# A helical minibinder for the EIIB subunit of a PTS transporter

The starting design is an 86-residue minibinder that lays its first and third helices against the target, PTS transporter subunit EIIB from an uncultured Clostridium species. All structures and changes in binding described here come from computer prediction rather than laboratory measurement.

Target sequence: MKDIVSGKIKVEEVAEKPKVRAKKDGLAGIAEGLLEAIGGKENIEVLDNCVTRLRLTLKDASIIDEPRIKALGAKGIMKLGSNNVQIIMGTLADPIAGEMKKLV

Starting binder sequence: SALMRDFQRLLDRVDRLFEAGMPERAFTRALDREFRRFMRRRRRAAGGRLSAEFERFLRDLFRSLKAELRPYQRRRRRRRRRAANQ

Modelled complex:
Amino acid sequence: MKDIVSGKIKVEEVAEKPKVRAKKDGLAGIAEGLLEAIGGKENIEVLDNCVTRLRLTLKDASIIDEPRIKALGAKGIMKLGSNNVQIIMGTLADPIAGEMKKLV
Amino acid sequence: SALMRDFQRLLDRVDRLFEAGMPERAFTRALDREFRRFMRRRRRAAGGRLSAEFERFLRDLFRSLKAELRPYQRRRRRRRRRAANQ
Repeated sequence: MKDIVSGKIKVEEVAEKPKVRAKKDGLAGIAEGLLEAIGGKENIEVLDNCVTRLRLTLKDASIIDEPRIKALGAKGIMKLGSNNVQIIMGTLADPIAGEMKKLV
Repeated sequence: SALMRDFQRLLDRVDRLFEAGMPERAFTRALDREFRRFMRRRRRAAGGRLSAEFERFLRDLFRSLKAELRPYQRRRRRRRRRAANQ
């Protein structure tokens, strides 16, 4: 199992895969889905970003839905000790962070 | 883990290279050099135990990121030139 992309998602059923990109287009839809996948605004202590990544401090990093985060376009997820999570989004990191901040 | 911290530092350097506004070809070459240096360091630290599957994953992830940043860097440079020329 790879350290960077480790973790199994625990779901009741995978047959109902999210169709986030099919139902909601654009950055706002991705941002909304990411917010849900990281446990909602109540789970966020710090929401920031750099050129390539979202930089999050979460109250509980164990509840994030990693498969969904990847389905929403994440290239990778780094859990950096404690409750620090970085989501590698490439050039979408900045506009997505902006949209997410509107929702929190 | 030491691997995660090293990869985070690699990505921080990618961020800085991108923000420096380098020409696309120079930017691409710098990224390739940094990734090769990172992989060499990790192989040495792992005593040659880094799996081929994991190396391929890291290479593919970095290649994907590089492919996105190259055209974006080109567009940023054109915007900066227009602003400077007024």

Helix 1 crosses the target's strands. Binder residues M4, F7 and L11 rest on target M78, with L11 also reaching R53 and I88, while binder D12 and D15 form salt bridges with target R53. Farther along, D15, F18 and E19 meet the target's C50–T52 loop. On helix 3, binder L61, S64, L65 and E68 gather around target K75, and L69 and Y72 touch the target's loop residues T52 and T91, respectively.

Each trial swaps binder residues in the template, meaning the best design so far, and is compared with it.

## Trial 1: Positions 15 and 18

D15->Y/F18->W is predicted to bind far more weakly. In the template, D15 packs against target C50 and V51, hydrogen-bonds to T52 and pairs with R53, while its helix 1 neighbor F18 rests on V51. The variant cannot be placed reliably, so its contacts are unknown. Lost charge and added bulk are both plausible causes, and this pair of swaps does not separate them.

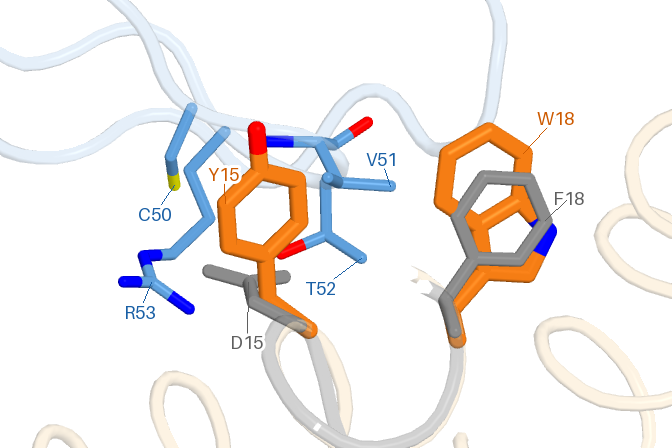
D15->Y/F18->W laid onto the template's pose near target C50, V51, T52 and R53, with old side chains in gray, new ones in orange and target residues in blue. Each close-up shows one of several predicted models, with close polar atoms joined by dashes; only those that persist from model to model count as bonds in the text.

## Trial 2: Positions 15 and 65

With D15->T/L65->P, computed binding drops steeply. Again there is no trustworthy pose. Threonine can hydrogen-bond but cannot replace aspartate's salt bridge to target R53. Proline removes the leucine that lies against target T52 and K75, and it lacks the backbone NH needed to continue helix 3. Either swap could be responsible.

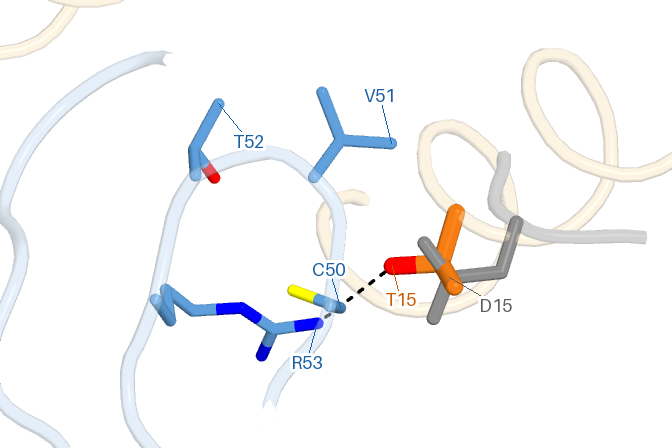
D15->T beside target C50, V51, T52 and R53.

## Trial 3: Position 7

F7->L is predicted to bind more tightly. Both side chains pack from helix 1 onto target M78, and the only other difference is that binder Q8 stops touching target Q86, so the contacts do not explain the gain. The smaller, more flexible leucine may simply fit better beside the methionine. L7 enters the template.

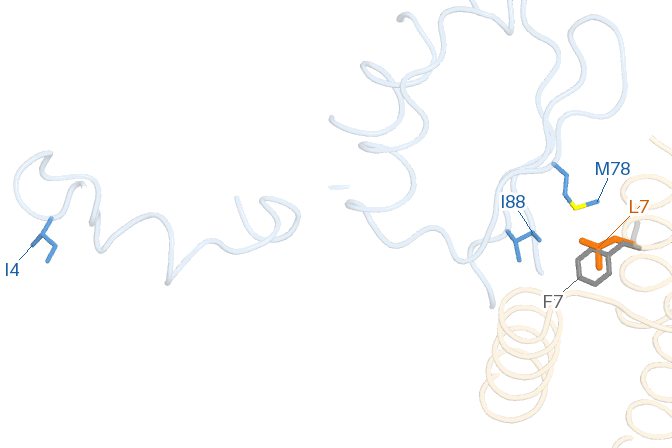
F7->L with target I4, M78 and I88.

## Trial 4: Position 19

E19->M leaves computed binding essentially unchanged. Glutamate and methionine both lean from helix 1 onto target V51. The contact probably needs only the carbon stretch that the two side chains share, with little regard for charge. The template keeps E19.

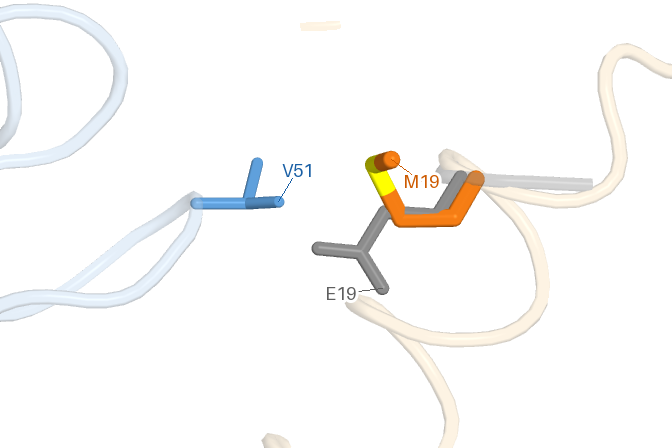
E19->M next to target V51, with the old binder laid onto the new pose.

## Trial 5: Positions 61 and 64

The swaps L61->P/S64->A make a much poorer predicted binder. On helix 3, L61 covers target K75 and I88, and S64 hydrogen-bonds to K75. Neither replacement holds a steady contact. The binder shifts, bringing Y72 onto target V51 but taking E19 off V51 and L65 off K75 and I88. Proline may distort the helix, although the missing hydroxyl could also contribute.

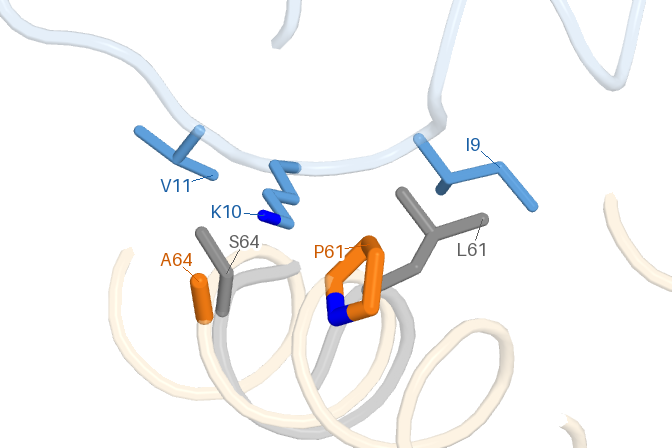
L61->P/S64->A with target I9, K10 and V11, the old binder laid onto the new pose.

## Trial 6: Position 8

Q8->V is expected to have little effect on affinity. In the current template, this helix 1 glutamine packs on target M78, and valine reaches both M78 and L80. Elsewhere, binder D12 loses its salt bridge to target R55 and binder L65 leaves target I88. The extra nonpolar contact may offset these losses, or all may be minor. Q8 stays.

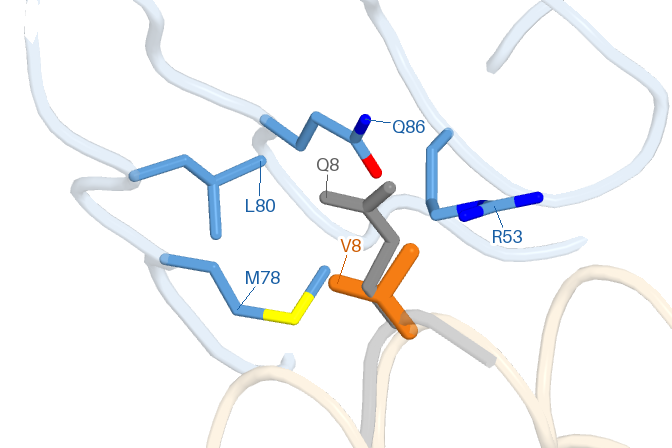
Q8->V among target R53, M78, L80 and Q86.

## Trial 7: Position 11

After L11->W, the modelled interface deteriorates sharply. Tryptophan touches the same target strand residues as leucine, R53, M78 and I88, but the binder moves. Its L7 comes off target M78, its D12 separates from R55 and its L65 leaves T52. The large indole ring seems to find room only by displacing its neighbors.

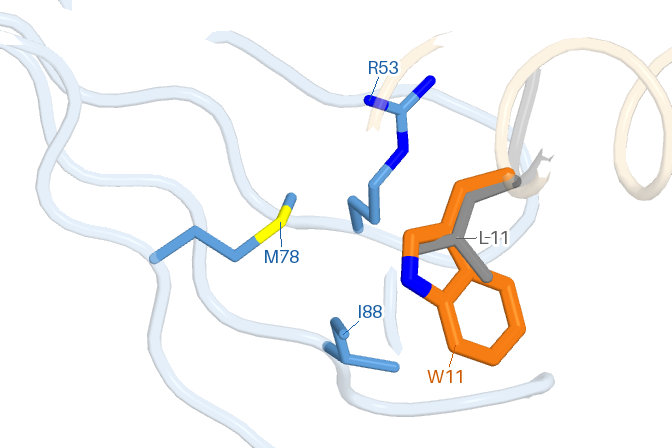
L11->W against target R53, M78 and I88, with the old binder laid onto the new pose.

## Trial 8: Positions 11 and 65

L11->D/L65->V is expected to reduce affinity greatly. The original leucines approach target I88 from different helices, L11 also covering R53 and M78, and L65 covering T52 and K75. The variant's position is too uncertain to assign contacts. Aspartate would put a charge on a largely nonpolar patch and valine would shorten the reach of helix 3, but their shares of the loss cannot be told apart.

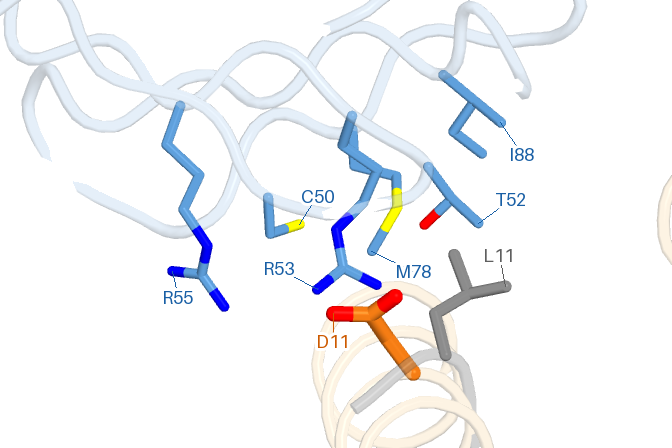
L11->D laid onto the template's pose, with target C50, T52, R53, R55, M78 and I88.

## Trial 9: Position 65

Computed binding goes down a long way with L65->V alone. Where leucine spans target T52, K75 and I88, valine only grazes T52. Binder D15 also loses its packing on target V51, and binder E68 loses a hydrogen bond to T91. Valine is shorter and less suited to a helix, so it probably supports this part of the interface poorly. This swap could by itself account for a large loss in trial 8.

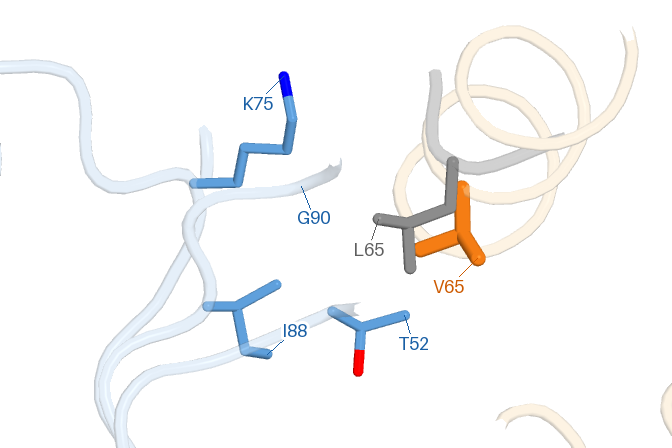
L65->V near target T52, K75, I88 and G90.

## Trial 10: Position 11

L11->F is a far poorer predicted binder. Phenylalanine retains leucine's contacts with target R53, M78 and I88, so no missing partner explains the result. Taken with the tryptophan trial, it suggests that this site is sensitive to shape and accommodates a branched aliphatic side chain better than a rigid ring.

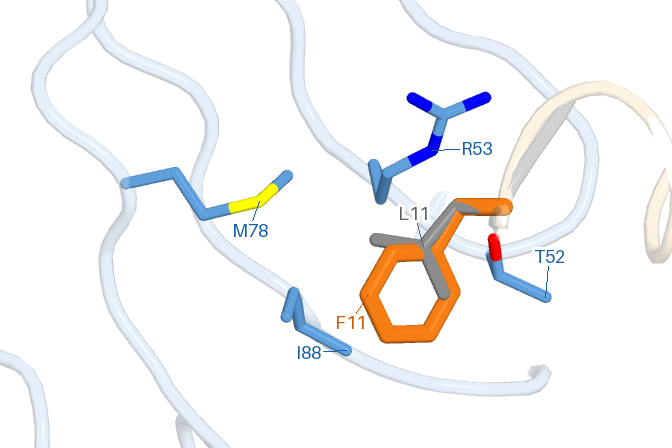
L11->F with target T52, R53, M78 and I88, the old binder laid onto the new pose.

## Trial 11: Position 15

The single swap D15->L is predicted to bind much more weakly. No dependable pose emerges. Leucine branches like aspartate but can neither hydrogen-bond to target T52 nor pair with R53. Tyrosine and threonine also lack the negative charge, and this isolated swap strengthens the inference that the carboxylate anchors helix 1 at the C50–T52 loop.

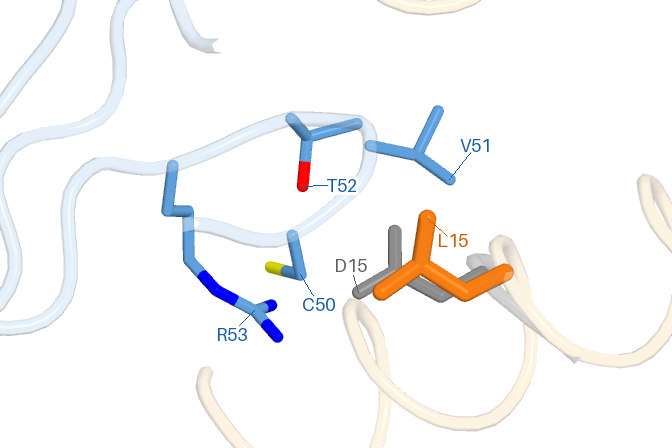
D15->L laid onto the template's pose beside target C50, V51, T52 and R53.

## Trial 12: Positions 57 and 68

The modelled interface deteriorates badly with F57->K/E68->F, both on helix 3. F57 only brushes target K75, and lysine finds no stable partner. E68 has more to lose: a salt bridge to K75 and hydrogen bonds to the backbone and side chain of target T91. Phenylalanine instead packs on target G90 and L92.

The pose shifts, separating binder D12 from target R55, D15 from V51 and S64 from K75. Losing the glutamate is a likely cause, though a new positive charge near K75 may also hurt.

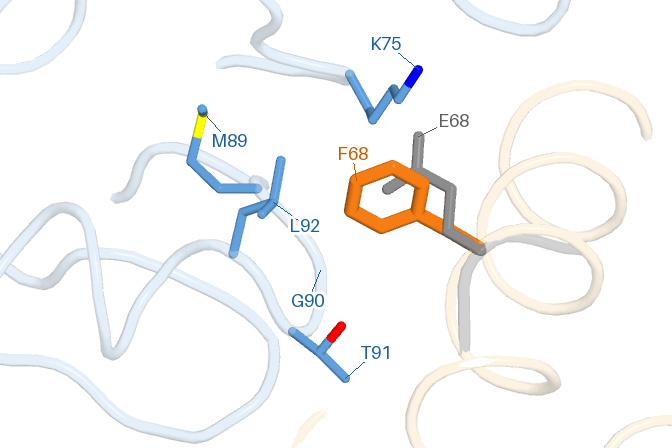
E68->F with target K75, M89, G90, T91 and L92, the old binder laid onto the new pose.

## Trial 13: Positions 8 and 57

Q8->S/F57->Y is expected to enhance affinity. On helix 1, serine gives up glutamine's contact with target M78, touches L80 and hydrogen-bonds to Q86. On helix 3, tyrosine packs on target V14 and hydrogen-bonds to the backbone of K75, a residue that phenylalanine scarcely reaches. Each swap introduces a hydroxyl that finds a partner, so either may contribute. Both join the template.

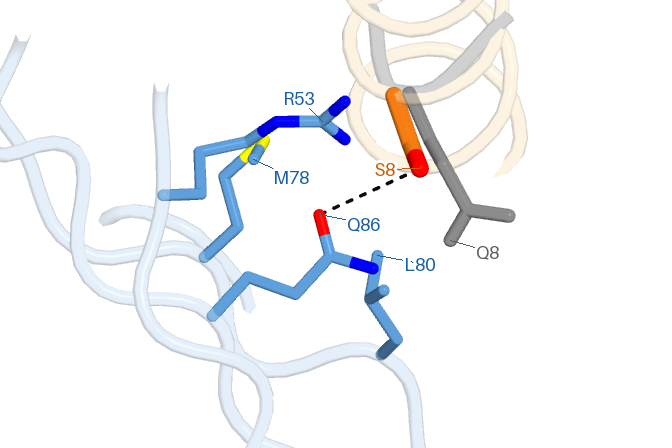
Q8->S among target R53, M78, L80 and Q86, with the old binder laid onto the new pose.

## Trial 14: Position 51

With S51->E, predicted affinity stays about level. The position lies in a binder loop, and neither side chain engages the target consistently, which probably explains the tolerance. Binder L69 picks up a contact with target T52 without evident benefit. S51 is retained.

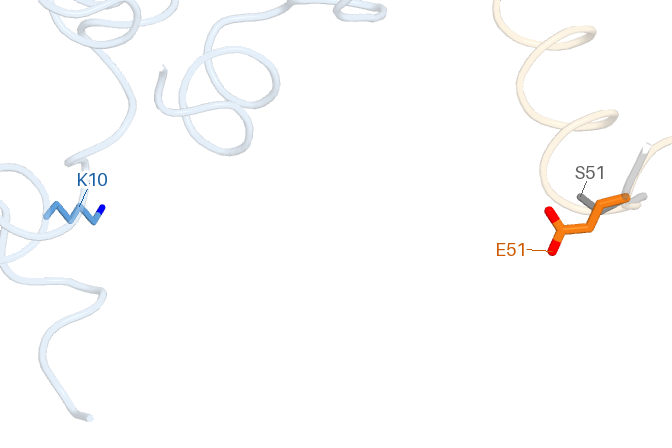
S51->E shown with target K10.

## Trial 15: Positions 57 and 61

Y57->W/L61->Q sends computed binding sharply down. Tyrosine's contacts with target V14 and the K75 backbone disappear, as does leucine's packing on K75 and I88, and neither new residue settles on the target. The binder shifts so that its L69 and Y72 meet target V51, while D15 and E19 leave V51 and S64 releases K75. As in trial 5, losing L61 accompanies a displaced pose, but a second swap again prevents a firm attribution.

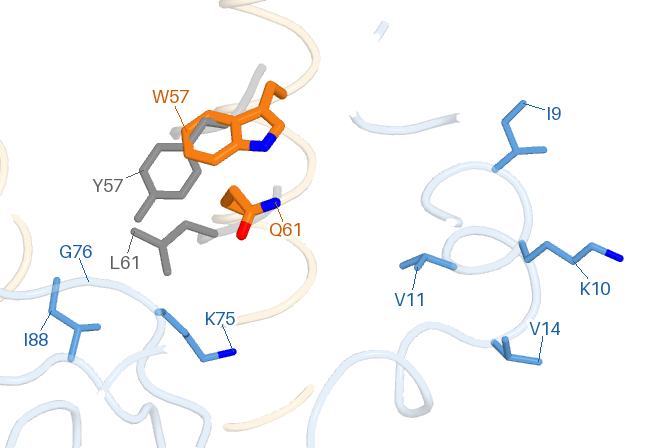
Y57->W/L61->Q with target I9, K10, V11, V14, K75, G76 and I88.

## Trial 16: Position 5

R5->K makes no appreciable difference to computed binding. Either side chain just skims target L80 from the start of helix 1. Keeping the positive charge at such a peripheral position probably disturbs little, and the template keeps R5.

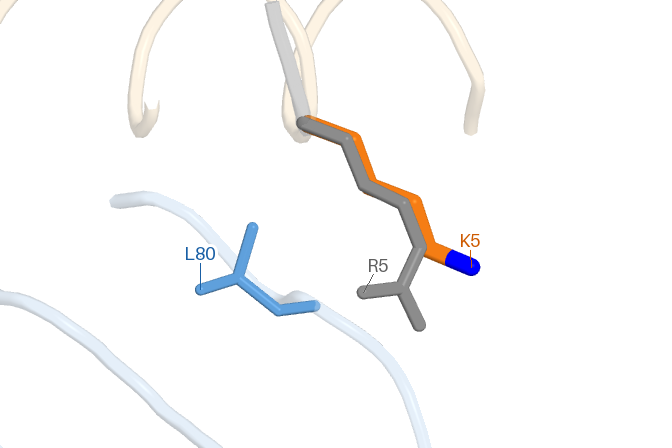
R5->K near target L80.

## Trial 17: Position 57

Y57->L is predicted to bind more weakly. Leucine makes only a glancing contact with target I4, replacing tyrosine's packing on V14 and its hydrogen bond to the K75 backbone, and the pose shifts. In this template, a polar tip on a long side chain appears to serve better than a shorter, purely nonpolar one.

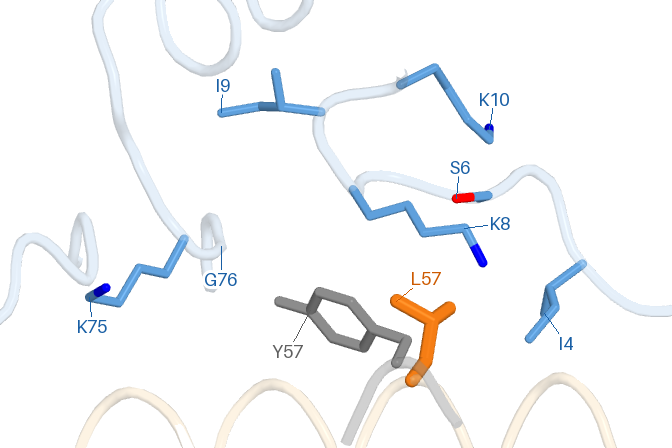
Y57->L with target I4, S6, K8, I9, K10, K75 and G76.

## Trial 18: Positions 62 and 64

The modelled interface improves with F62->H/S64->E, both on helix 3. Position 62 has no lasting target contact before or after, whereas glutamate at 64 replaces serine's hydrogen bond to target K75 with a salt bridge. The binder shifts, adding Y57 packing on K75 while taking L11 off target M78 and L65 off K75 and I88.

The new charge pair is an attractive explanation, but histidine could act indirectly through the binder's own packing. Both swaps are carried forward.

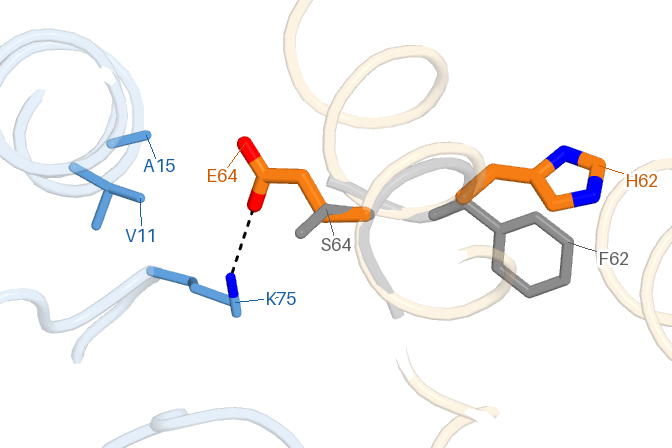
F62->H/S64->E with target V11, A15 and K75.

## Trial 19: Positions 12 and 57

D12->A/Y57->E is predicted to bind about as well as the template. Alanine gives up aspartate's salt bridges to target R53 and R55, remaining only faintly in touch with R53. Glutamate loses tyrosine's hold on target K75, while binder M4 gains a contact with target L80.

The contacts do not explain why so little changes. Perhaps E64 now makes tyrosine less necessary, or a negative charge near K75 compensates from a distance. The template keeps D12 and Y57.

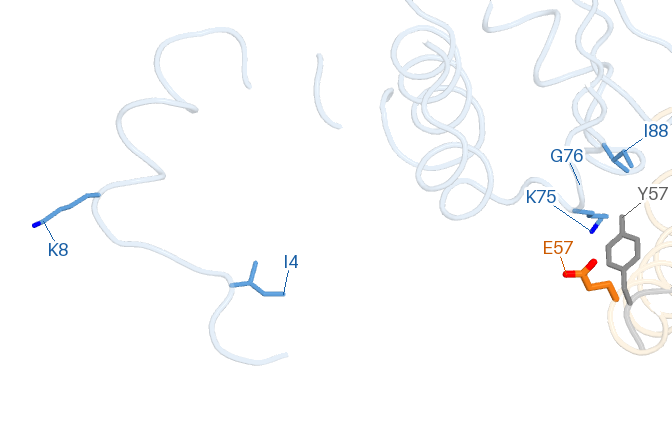
Y57->E with target I4, K8, K75, G76 and I88.

## The resulting design

The best design is the template from trial 18, carrying F7->L/Q8->S/F57->Y/F62->H/S64->E. It is predicted to bind far more tightly than the starting design, and its interface is modelled with confidence.

Final binder sequence: SALMRDLSRLLDRVDRLFEAGMPERAFTRALDREFRRFMRRRRRAAGGRLSAEFERYLRDLHRELKAELRPYQRRRRRRRRRAANQ

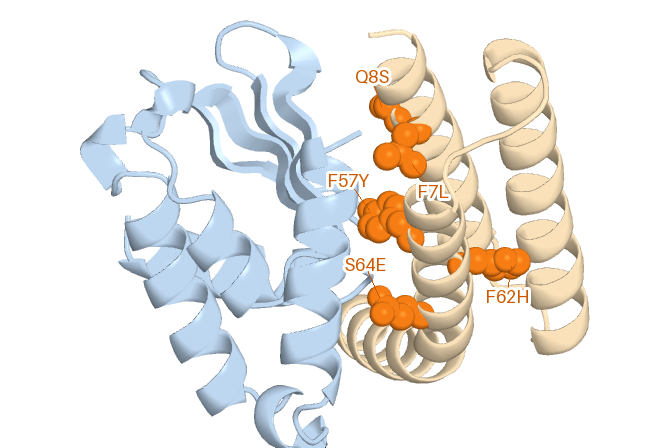
The final complex, with the target in pale blue, the binder in pale orange and side chains that differ from the start as orange spheres.

## What the target wants from a binder

On helix 1, the predictions favor aspartate at position 15, where it bonds to target T52 and R53, flanked by nonpolar side chains of the right size. Leucine is preferred to phenylalanine at 7, beside target M78, and to either aromatic residue tried at 11, over target R53 and I88. Binder F18 adds packing on target V51, T52 and T91, though it is never changed alone.

On helix 3, they favor glutamates at 64 and 68 around target K75, with E68 also bonding to target T91, alongside binder Y72 and R75. Leucine at 61 packs on K75. The evidence for 61, 64 and 68 comes from paired swaps. Leucine is also favored over valine at 65, although its direct contacts fade in the final pose. Tyrosine at 57 reaches the K75 backbone and does better than leucine, but appears replaceable in the final design.

Binder positions 5, 8, 19 and 51 tolerate the swaps tried, and the salt bridges of D12 may be dispensable. The predictions argue against removing the charge at 15, placing a ring at 11 or shortening 65, and, less directly, against proline within helix 3 or losing L61 or E68.